# Changing a Minibinder Against an Apilactobacillus Amidase

The target is a permuted papain-like amidase of the YaeF/YiiX (C92) family from Apilactobacillus. The sequence shown may be one domain of the enzyme.

Target sequence: MFVLKNGDLLFFRKDSNQLSKAIVNSTSHNKAIQYDHVAIIIYNGKIPYVYEACPKYGVRKTSFINFTKDINSNIDLYRLKTTFNTQKLYKEAESYLGLPYNHSFSPDEPGFYCADFIYESFEHRFFHLIPMQFGPNHTIDNYWKKYYRKIGKKIPLNKPGLNPNDMIKQGSLNLIKANFMIEKVD

The site combines loops and neighbouring helices, with a mix of charged, aromatic and aliphatic side chains. The binder has 66 residues.

Starting sequence: MTIMKQLGRYVVQYSKENGLSFLLPDEKIDYVVNLFADEEGIDEEKREILKERQKSFKEVVEFPRQ

All structures here are computer models, and every outcome is predicted from them rather than measured.

## Design 1: K5R, F22Y, V60I

Q: What do three conservative changes, K5R, F22Y and V60I, do together?

A: The modelled interface deteriorates. In the parent sequence, the best design so far, Lys5 forms a salt bridge with target Asp116, Phe22 rests on two target prolines, and Val60 meets target Lys153. The variant cannot be placed reliably, so no single change can be blamed. All three are dropped.

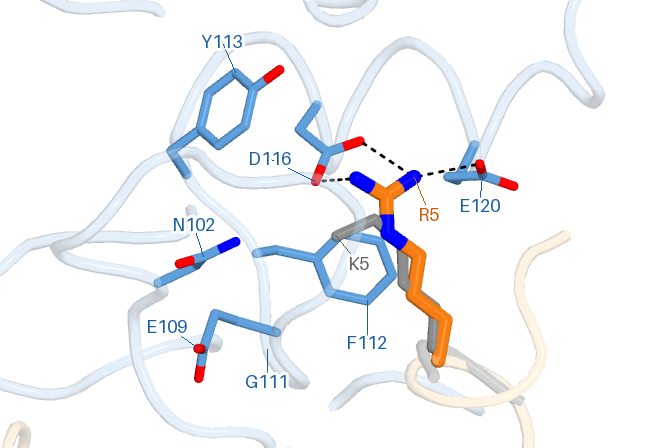
K5R near target Phe112 and Asp116, with the old side chain gray, the new one orange and target residues blue. Only one of the repeated predictions is pictured each time, with dashes for its possible hydrogen bonds; a bond that most other predictions lack is treated as absent in the text.

## Design 2: R65F

Q: How does R65F, at the end of helix 3, fare?

A: It gives a far better predicted binder. Arg65 only grazes target Lys150, whereas Phe65 lies against target His103, Tyr147 and Ile151, a patch that plausibly prefers a ring to a charge. Although binder Arg53 loses its salt bridge, the change is kept.

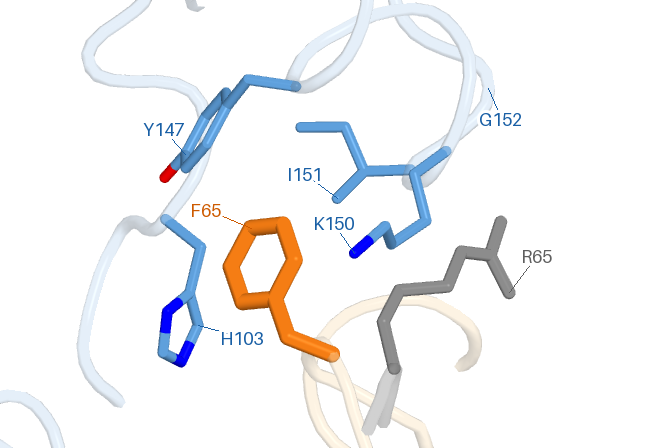
R65F beside target His103, Tyr147 and Ile151.

## Design 3: K5H

Q: What follows from K5H in helix 1?

A: The modelled interface deteriorates sharply. Besides pairing with target Asp116, Lys5 leans on target Phe112 and hydrogen-bonds to the target backbone at Glu109 and Gly111. With histidine, no dependable binding pose emerges, perhaps because a rigid ring fits poorly here. Lys5 stays.

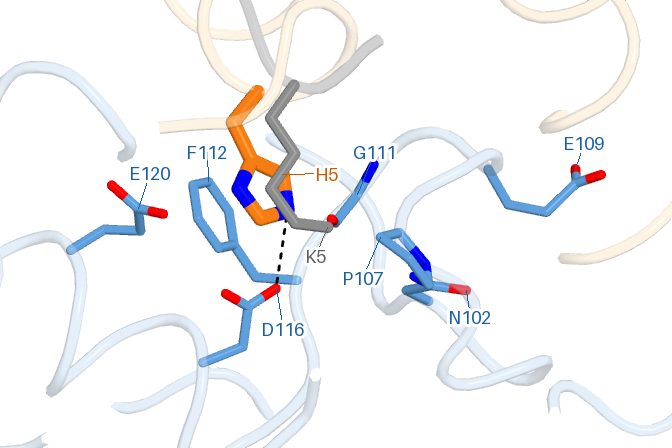
K5H near target Glu109, Gly111 and Asp116.

## Design 4: P64F

Q: What is the effect of P64F in helix 3?

A: The modelled interface improves greatly. Pro64 reaches only target His103, while Phe64 also covers target Tyr147 and Ile151, probably burying more nonpolar surface. Elsewhere, binder Thr2 shifts from target Pro107 to Asp108. This becomes the parent sequence.

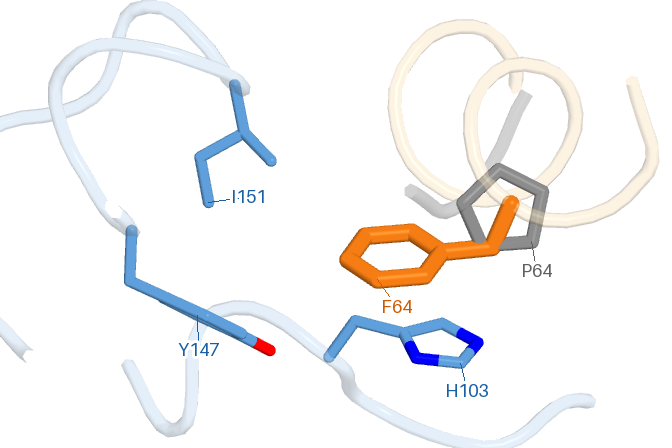
P64F with target His103, Tyr147 and Ile151.

## Design 5: R53K

Q: Does R53K, exchanging positive residues in helix 3, matter?

A: Predicted binding is about the same. Arg53, again paired with target Asp108 in this parent, also hydrogen-bonds to that residue's backbone. Lysine keeps only the salt bridge, suggesting that the extra bond adds little. Arg53 remains.

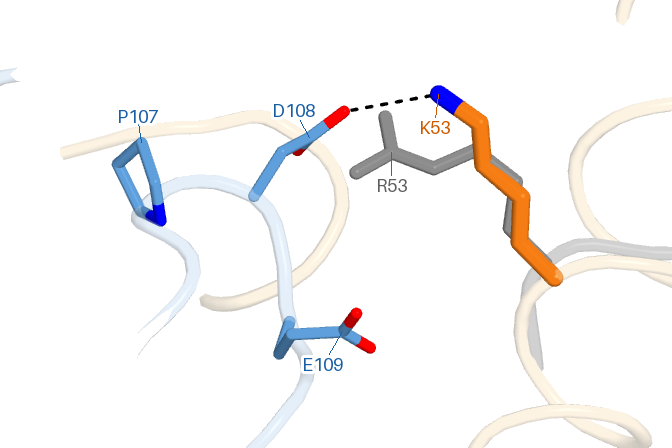
R53K beside target Asp108.

## Design 6: I3V

Q: What happens when I3V shortens a side chain in helix 1?

A: The modelled interface holds steady. Ile3 hydrogen-bonds to target Asp108 through its own backbone, while Val3 makes only glancing contact. That bond appears dispensable, and the change is not adopted.

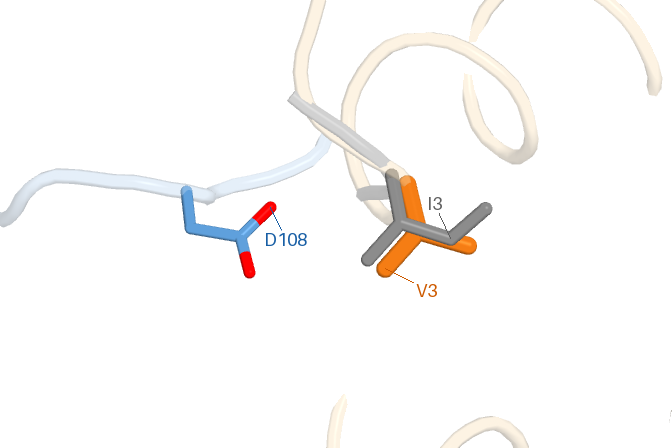
I3V beside target Asp108.

## Design 7: I3K

Q: And if I3K puts a charge there?

A: The prediction hardly moves. Lys3 loses the backbone bond and forms no salt bridge with target Asp108, so nearby opposite charges do not necessarily pair. Ile3 is retained.

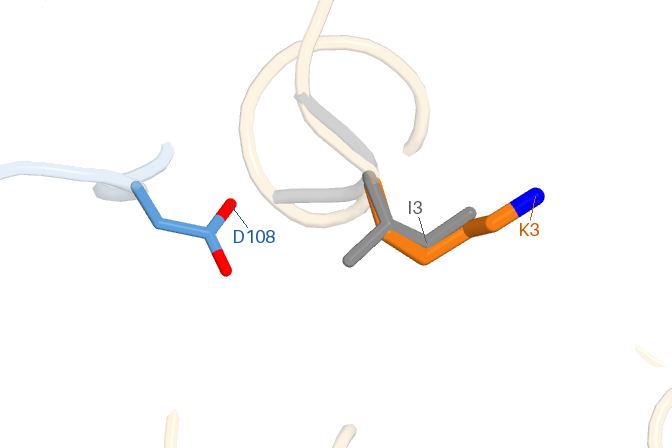
I3K next to target Asp108.

## Design 8: Q54F, E62L, F65R

Q: How does helix 3 respond to Q54F, E62L and F65R?

A: The result is a better predicted binder. Phe54 sits against target Pro110 as glutamine does, and a ring may suit proline better. Neither Glu62 nor Leu62 holds a stable contact. With Phe64 occupying the aromatic patch, Phe65 only skims target Lys56, and the restored Arg65 only skims target Pro100. The contacts do not single out a cause, and all three changes enter the parent sequence.

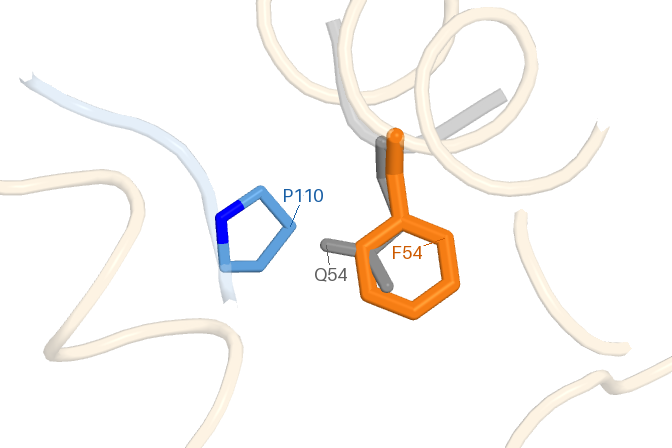
Q54F beside target Pro110.

## Design 9: R9L, F22W, F57D

Q: What comes of combining R9L, F22W and F57D?

A: This is a far poorer predicted binder, and it is discarded. Leu9 gives up arginine's salt bridge to target Glu92, and Trp22 keeps target Pro100 but loses Leu99. Phe57 spreads across the target loop from Pro100 to Gly111, whereas Asp57 retains only target Pro110 and brings a negative charge near target Glu109. Any of these could contribute.

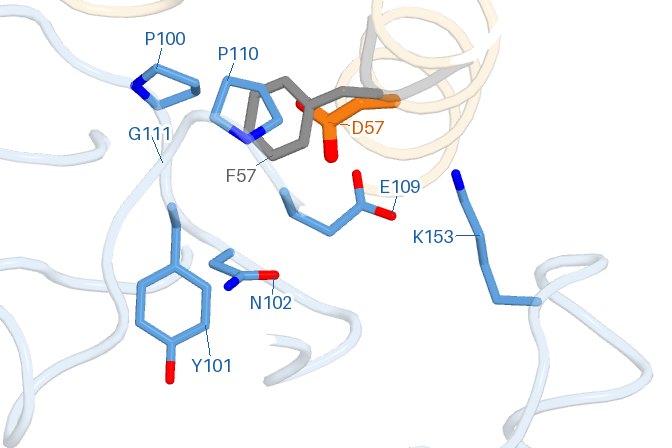
F57D among target Pro100, Glu109 and Pro110.

## Design 10: F22L

Q: What does F22L do in the binder's loop?

A: The modelled interface deteriorates severely. Phe22 rests on target Leu99 and Pro100, but the leucine variant finds no convincing pose. Hydrophobicity alone seems insufficient, and the ring's shape or reach may matter. Phe22 stays.

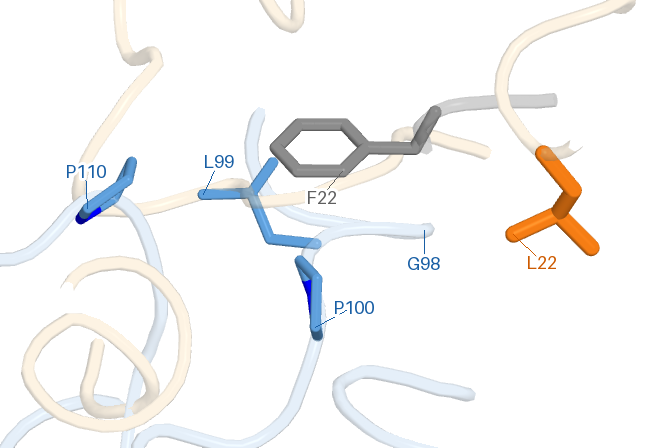
F22L, laid onto the parent's pose, near target Leu99 and Pro100.

## Design 11: R53K

Q: How does R53K behave with Phe54 now next door?

A: It is again a comparable predicted binder. Lysine preserves the salt bridge to target Asp108 without the backbone hydrogen bond. The parent sequence stands.

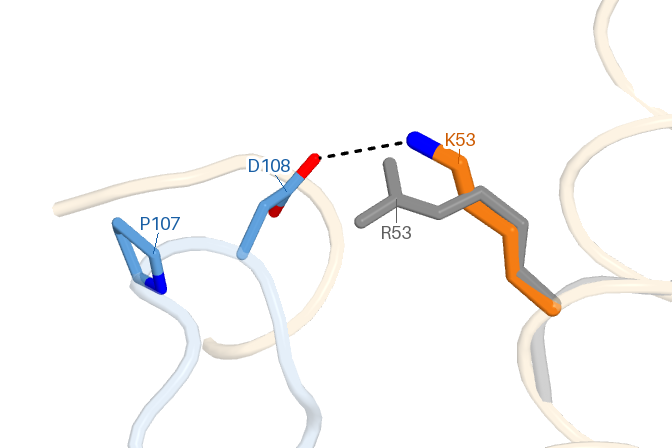
R53K near target Pro107 and Asp108.

## Design 12: R9K, F57E, V60R

Q: Where do R9K, F57E and V60R lead?

A: To a much poorer predicted binder, with no trustworthy pose. Glu57 replaces a broadly packed ring and may repel target Glu109. Arg60 may likewise repel target Lys153, which Val60 lies against. Their effects cannot be separated from that of Lys9, and none is kept.

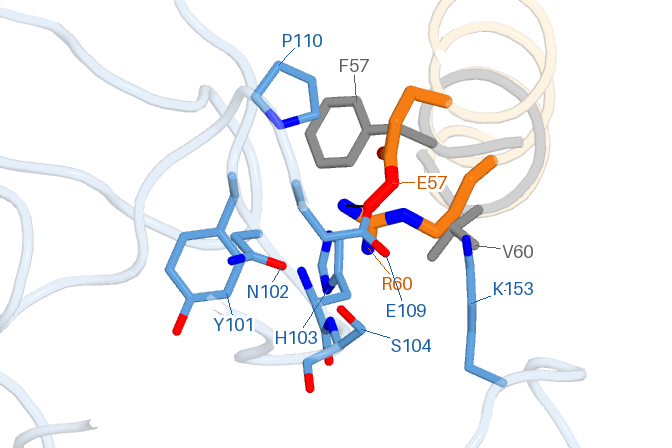
F57E and V60R near target Glu109, Pro110 and Lys153.

## Design 13: R53H

Q: What if R53H introduces a mostly neutral side chain?

A: The modelled interface is about as good as before. His53 loses the salt bridge but hydrogen-bonds to target Glu109 and the backbone of target Asp108. A positive charge seems optional here, though Arg53 stays.

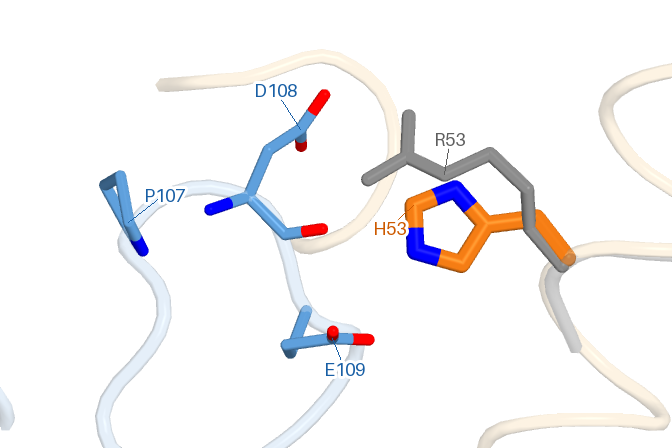
R53H with target Asp108 and Glu109.

## Design 14: K5G

Q: What happens when K5G removes the side chain altogether?

A: Predicted binding is essentially level. Gly5 loses lysine's salt bridge, hydrogen bonds and packing, and merely brushes target Asp108 and Glu109. Histidine's penalty therefore probably reflects an awkward fit more than lost bonds. The parent sequence keeps Lys5.

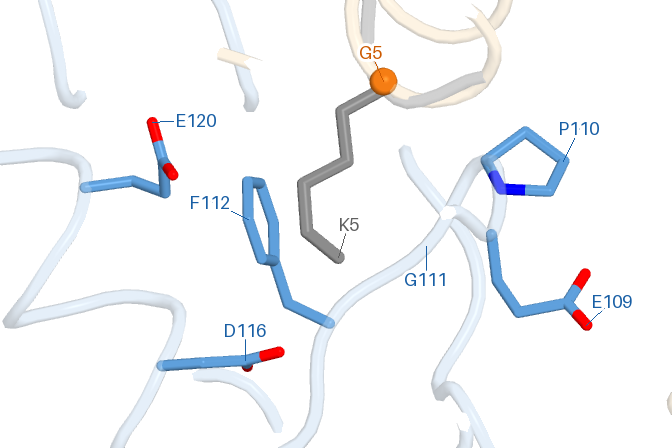
K5G near target Glu109, Phe112 and Asp116.

## Design 15: M1L

Q: How does M1L play out at the binder's N-terminus?

A: It makes a similar predicted binder and is not carried forward. Leucine, like methionine, nestles against target Tyr96 and Glu120. Binder Arg9 and Lys16 lose their polar links to target Glu92 and Leu97, with no evident net cost.

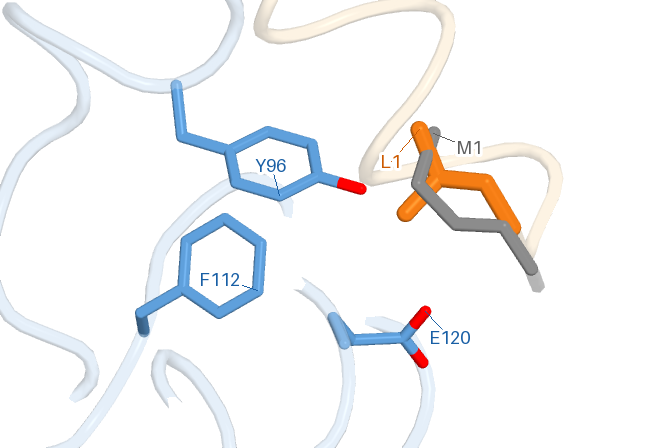
M1L beside target Tyr96 and Glu120.

## Design 16: R9Y, F54V, F64G

Q: What is the joint effect of R9Y, F54V and F64G?

A: The modelled interface deteriorates greatly. Tyr9 touches target Ser95 and Leu99 but cannot form a salt bridge. Val54 no longer reaches target Pro110, and Gly64 all but vacates the patch around target His103. Lost ring packing is a likely contributor, although no change is isolated. All are dropped.

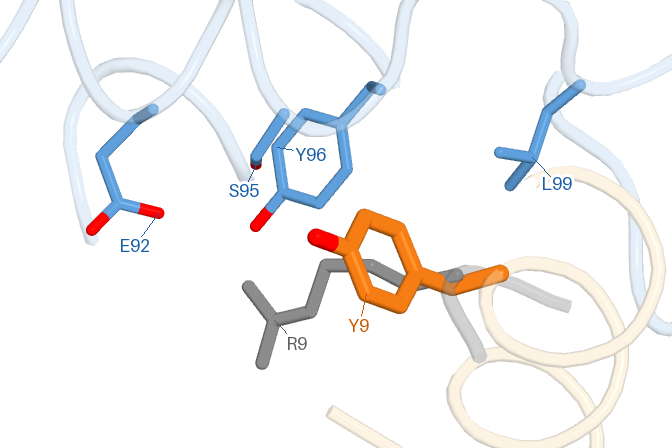
R9Y among target Glu92, Ser95 and Leu99.

## Design 17: V60T

Q: What does V60T, adding a hydroxyl in helix 3, do?

A: The modelled interface neither improves nor deteriorates appreciably. Val60 packs against target Ile151 and Lys153, while the similarly sized threonine touches them only lightly. Close packing here seems inessential, and Val60 remains.

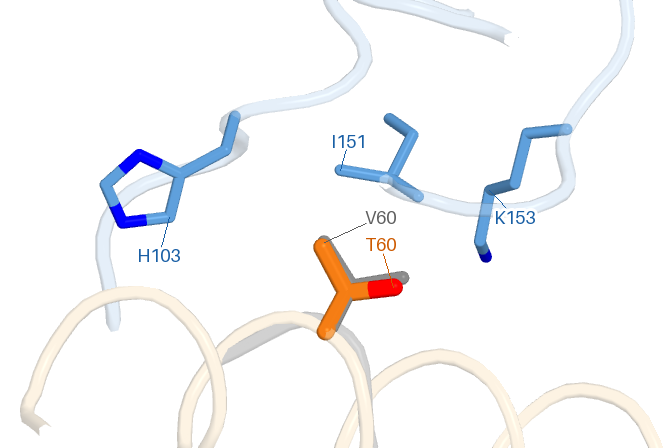
V60T near target His103, Ile151 and Lys153.

## The resulting design: Q54F, E62L, P64F

Design 8 is the best overall, a far better predicted binder than the start, with a confidently modelled interface. It carries Q54F, E62L and P64F, with position 65 back to arginine.

Final sequence: MTIMKQLGRYVVQYSKENGLSFLLPDEKIDYVVNLFADEEGIDEEKREILKERFKSFKEVVLFFRQ

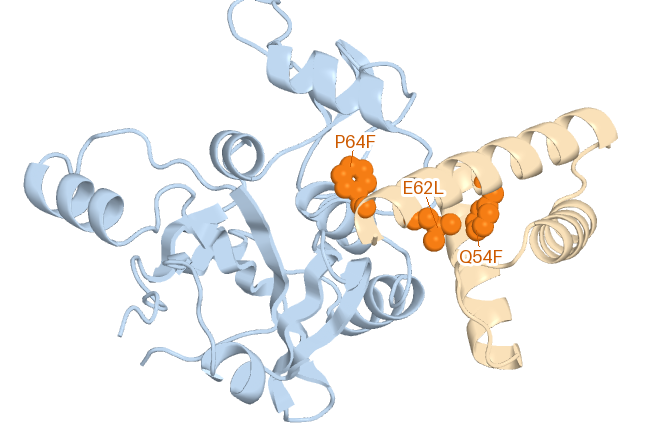
The final complex, with the target pale blue, the binder pale orange and the Q54F, E62L and P64F side chains as orange spheres.

## What this target wants

The predictions favor aromatic rings on two target surfaces. The patch of His103, Tyr147 and Ile151 rewards a binder phenylalanine at position 64 or 65, and once Phe64 is present the second ring appears unnecessary. The target loop bearing Pro100 and Pro110 is covered by binder Phe22, Phe54 and Phe57, although only Phe22 is tested alone.

Polar contacts look more flexible. Binder position 53 accepts arginine, lysine or histidine opposite target Asp108, and position 5 accepts lysine or glycine. Binder Arg9 is reasonable to retain opposite target Glu92, but its own contribution is unresolved.

The predictions argue against histidine at binder position 5 and leucine at 22. Less certainly, because those changes come in groups, they also disfavor an acid at 57, arginine at 60 and stripping the rings from 54 and 64.